Client: My target is the bacterial CRISPR-associated endonuclease Cas1: MIDRILDFSSRPARLFVRRHQLMVEQPGQPLRSVPLTEVAVLLVAHPQVTYTQAVLVELTQAGGVMVVCDQRHLPIGLLLPLTGHGLAPPRMRAQADASRPTKKRLWQQIVRAKIRSQAACLESLHLSDFGLRRLVKSVRSGDTTNVEAQAARRYWQFLFGDHALRRDRTATDENLLLNYGYAVLRAIVARAIVAAGLHPALGIHHHHRENAYCLADDLMEPFRPLVDRAVVERCRANPDFVGLDPETKRFLVSRLTGLVELEGQQATLFTACRRLAASLVDVFQKKGRNLLLPQW

My starting design is an 80-residue minibinder: MLTVEEVIELFEKIIESLGGKVKSFKQRALTLDDDETYVFLRFIVKDKDGGRIVIYVHLKEDKKSKSAVILKVQIYRYSS

Where do they meet?

Consultant: Four binder strands lie against target helices and loops spanning S124 to F130, Q157 to A164 and C235 to D240. The site includes aromatic F130 and F158, acidic D162 and D240, and basic R236. All structures and outcomes here are computed, with no experiment behind them.

Client: What does the mutation Y56→W do? This third-strand tyrosine rests against target R236.

Consultant: Predicted affinity is about level, so the baseline, our best design so far, keeps Y56. Tryptophan still touches R236, hydrogen-bonds to its backbone and reaches target D162. Contacts elsewhere come and go, perhaps cancelling any benefit.

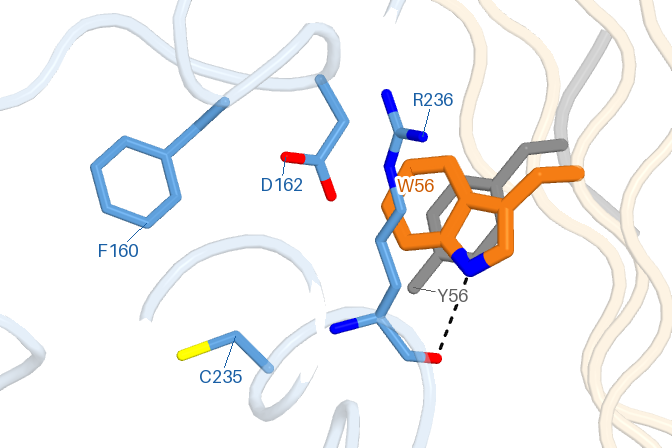
Binder Y56→W, with the old side chain gray, the new one orange, and target residues including D162 and R236 blue. Only one of the repeated predictions is pictured each time, with dashes for its possible hydrogen bonds; the text counts only contacts that most of the models share.

Client: And Y56→E, putting an acid in place of that ring against R236?

Consultant: The modelled interaction gets far weaker, and Y56 stays. No reliable bound arrangement emerges, so there are no contacts to read. Since both rings serve here, I suspect the position needs a broad packing surface, and nearby target D162 may repel glutamate.

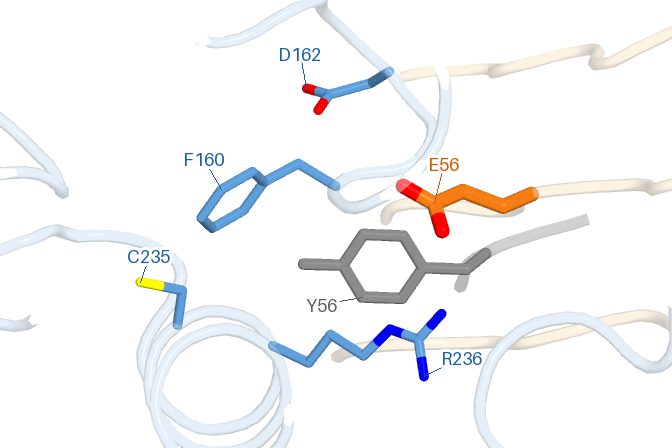
Binder Y56→E beside target F160, D162, C235 and R236.

Client: On the same strand, R52 forms a salt bridge with target D240. What about R52→K?

Consultant: The prediction hardly moves, and the baseline stands. Lysine makes the same bridge, suggesting that either positive side chain will do.

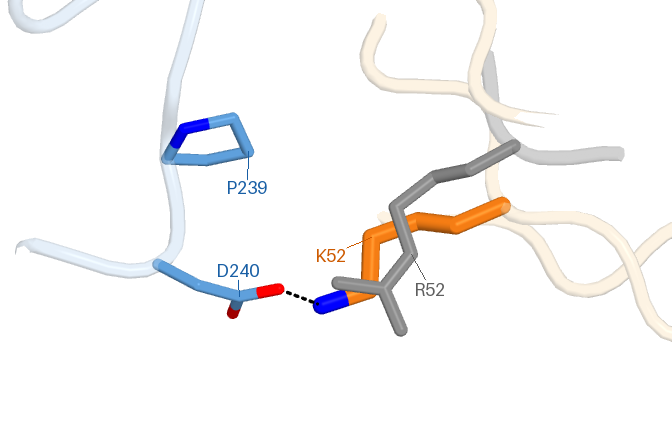
Binder R52→K with target P239 and D240.

Client: The next step is K26→R, on the first strand, where lysine lies against target D162.

Consultant: That is predicted to stabilize the complex, and it becomes the baseline. Arginine keeps the contact and adds a salt bridge to D162, plausibly because its broad charged tip meets the carboxylate more easily.

Other binder residues adjust too. F40 reaches D162, I44 meets target P239, and Y56 bonds to the R236 backbone, while R42 loses its bridge to D162 and H58 its hydrogen bond to target H126.

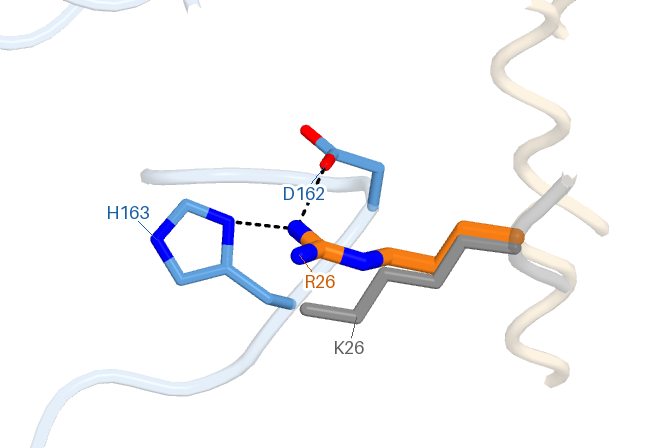
Binder K26→R with target D162 and H163.

Client: What about V45→G? That second-strand valine has no lasting contact with the target.

Consultant: Predicted affinity rises, so G45 is carried forward. Glycine makes no lasting contact either, which leaves the gain unexplained. It might let the sheet settle differently, but that is a guess, and glycine usually costs a strand stability.

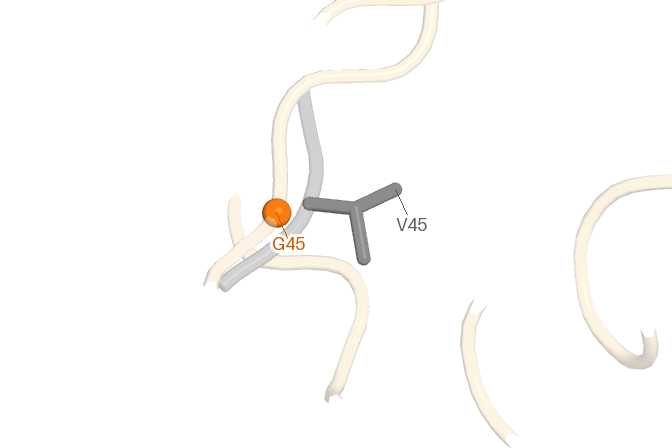
Binder V45→G, with no target residue near enough to show.

Client: Suppose we now apply R26→K. In this baseline, arginine touches target D162 and H163, with a salt bridge to the first and a hydrogen bond to the second.

Consultant: The result is a poorer predicted binder, so R26 stays. Lysine touches D162 and bonds to its backbone, but loses the bridge and the H163 contacts. Binder R42 regains its bridge and H58 its bond to H126, without making up the difference. Arginine's shape and hydrogen bonding apparently matter beyond its charge.

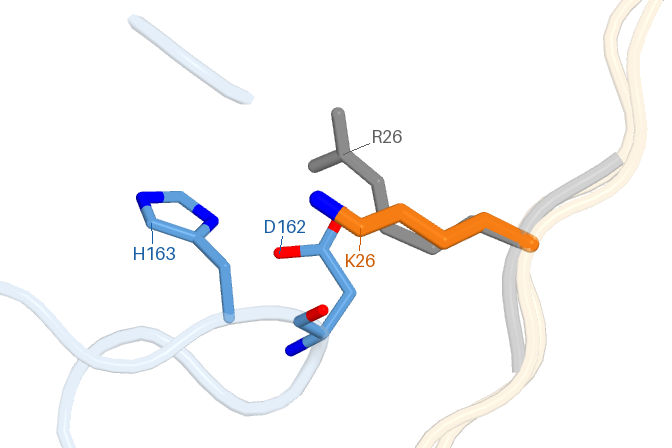
Binder R26→K next to target D162 and H163.

Client: Y38, on the second strand, sits against target F130 and F158. How does Y38→V fare?

Consultant: The modelled interaction is about as strong as before, and the baseline keeps tyrosine. Valine touches both phenylalanines, so a small hydrophobic group seems sufficient, although binder L32 loses contact with target R154.

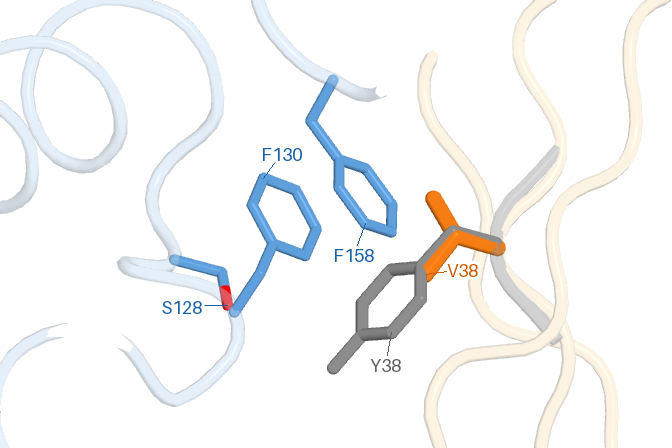
Binder Y38→V with target S128, F130 and F158.

Client: And H58→Q? This third-strand histidine touches target H126 and now hydrogen-bonds to target R236.

Consultant: The modelled interaction gets stronger, and Q58 joins the baseline. Glutamine stays against H126 and bonds to its backbone, giving up the bond to R236. Binder K72 also no longer sits close to the similarly charged R236. Either the backbone bond or the reduced repulsion could account for the gain.

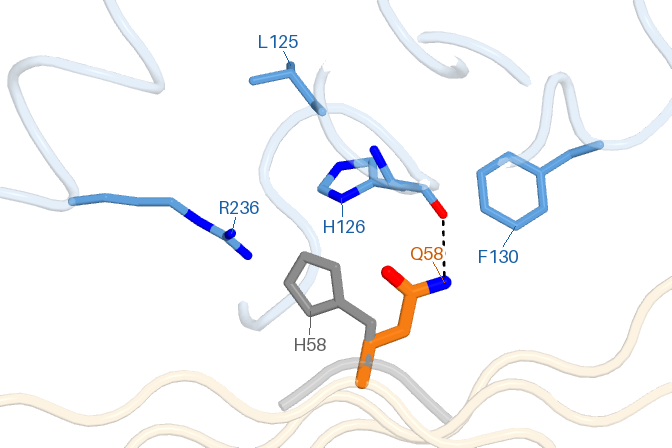
Binder H58→Q among target L125, H126, F130 and R236.

Client: What happens with S80→N, in the loop at the binder's end? The serine has no persistent target partner.

Consultant: Predicted affinity is essentially unchanged, and S80 remains. Asparagine finds no partner either, as one might expect of a polar swap away from the interface.

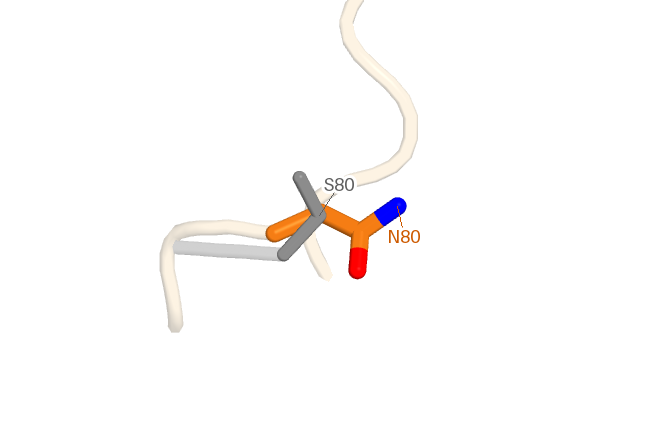
Binder S80→N, with no target residue in drawing range.

Client: G51, on the third strand, also lacks a regular target contact. What does G51→Q give?

Consultant: It gives a comparable predicted binder, so the baseline keeps glycine. The added side chain does not engage the target, which probably explains the indifference.

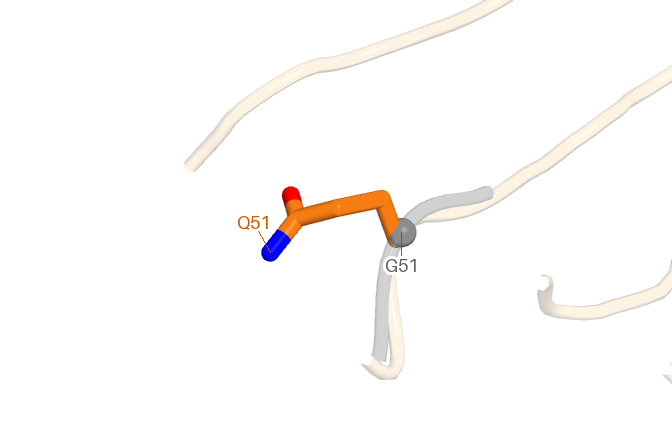
Binder G51→Q, with no target residue close enough to appear.

Client: How does R52→K behave on the present baseline, where arginine still pairs with target D240?

Consultant: Again predicted affinity holds steady, and R52 stays. Lysine preserves the salt bridge. Unlike position 26, this position seems content with either basic residue.

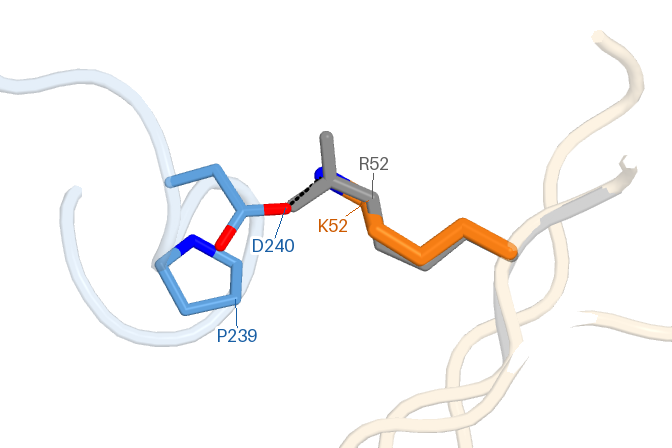
Binder R52→K alongside target P239 and D240.

Client: Then R28→N, on the first strand. Arginine hydrogen-bonds to the target backbone at Q157 and G161, and lies along D162, H163 and A164.

Consultant: That mutation is predicted to destabilize the complex, so R28 is retained. Asparagine keeps the G161 bond and the D162 contact but loses the others. Elsewhere, binder F40 leaves D162 and Y78 picks up target P239. Asparagine is probably too short to span this stretch of target.

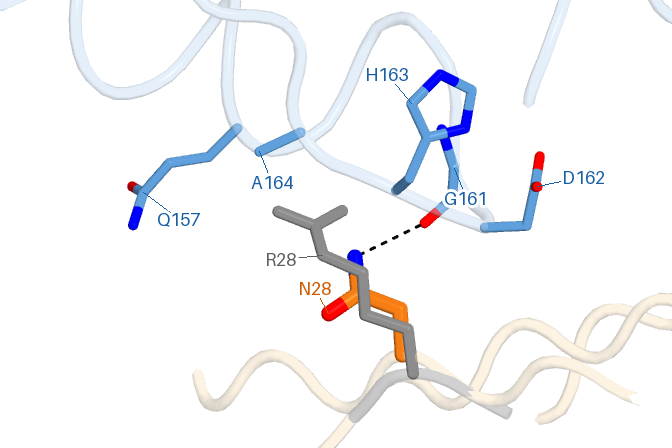
Binder R28→N with target Q157 and G161 through A164.

Client: On the fourth strand, Q74 hydrogen-bonds to target R236. What about Q74→V?

Consultant: There is no clear change in predicted affinity, and Q74 stays. Valine makes no sustained target contact, so that hydrogen bond appears to contribute little overall, perhaps because water can take its place.

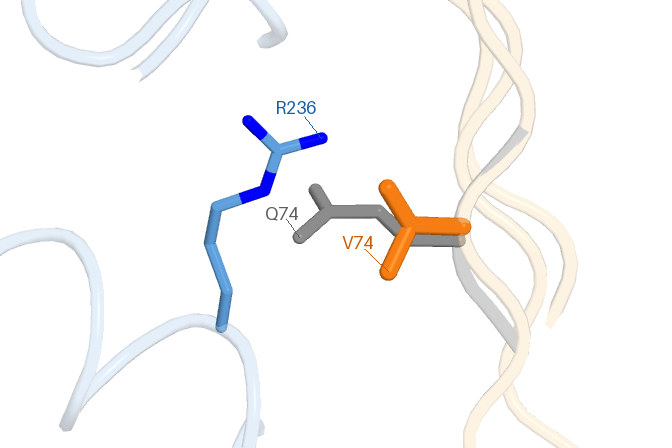
Binder Q74→V near target R236.

Client: This step combines F40→Y and R42→H on the second strand. F40 touches target H126, F158, G161 and D162, and R42 touches D162.

Consultant: Predicted affinity falls sharply, and neither mutation is kept. The binder has no dependable placement, so the new contacts are unknown. Tyrosine's hydroxyl might crowd a snug spot, or histidine might remove useful positive charge near D162. Neither mutation appears alone, so I cannot assign the loss.

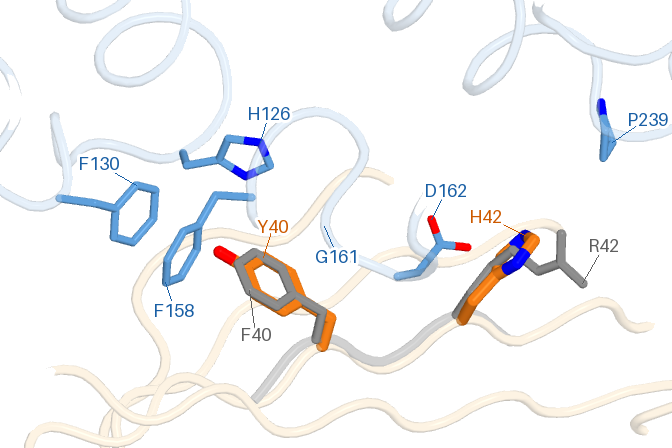
Binder F40→Y and R42→H with target residues including H126, F158, G161 and D162.

Client: What about T31→N together with Y38→V? T31, on the first strand, has no stable target contact, while Y38 lies against target F130 and F158.

Consultant: The pair makes a better predicted binder and becomes the baseline. N31 only grazes F158, V38 touches just F130, and binder L32 loses target R154, so the contacts offer little explanation. Y38→V alone is neutral on an earlier baseline, which hints at a role for N31 or the combination, but no step isolates T31→N.

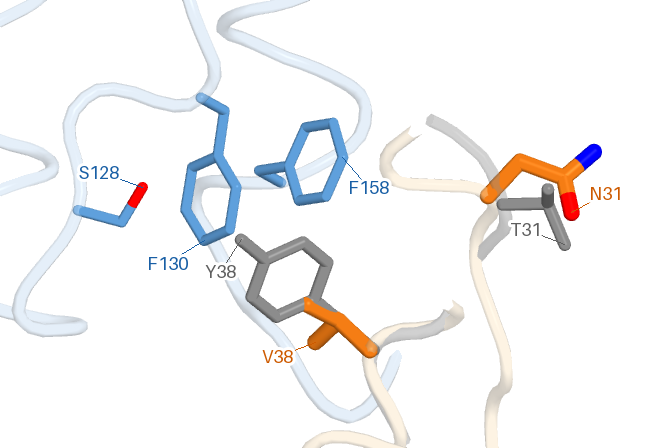
Binder T31→N and Y38→V with target S128, F130 and F158.

Client: Which design comes out best overall?

Consultant: That baseline, carrying K26→R, T31→N, Y38→V, V45→G and H58→Q, is a far better predicted binder than the start. Its sequence is: MLTVEEVIELFEKIIESLGGKVKSFRQRALNLDDDETVVFLRFIGKDKDGGRIVIYVQLKEDKKSKSAVILKVQIYRYSS

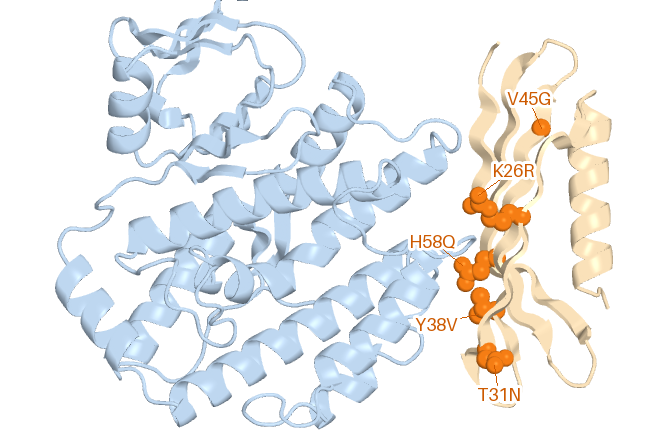
The whole final complex, with the target pale blue, the binder pale orange and the side chains that differ from the start as orange spheres.

Client: So what does this target want from a binder?

Consultant: The predictions favor arginines at binder positions 26 and 28, reaching the side chains and backbone around target D162 and H163. They also favor an aromatic ring at 56 against target R236, and glutamine at 58 bonding to the H126 backbone. Either arginine or lysine at 52 pairs with target D240.

Hydrophobic packing completes the modelled interface: binder L30, L32 and V38 cover target F158 and F130, F40 lies against H126 and G161, and I44 and V54 meet P239. Binder K72 and Y78 add bonds to the target backbone. Of these positions only 38 is varied alone, and it accepts tyrosine or valine. Positions 51, 74 and 80 tolerate the substitutions tried, while G45 and the N31/V38 pair are favored for unclear reasons.

The predictions argue against glutamate at 56, lysine at 26, shortening 28 to asparagine, and combining tyrosine at 40 with histidine at 42.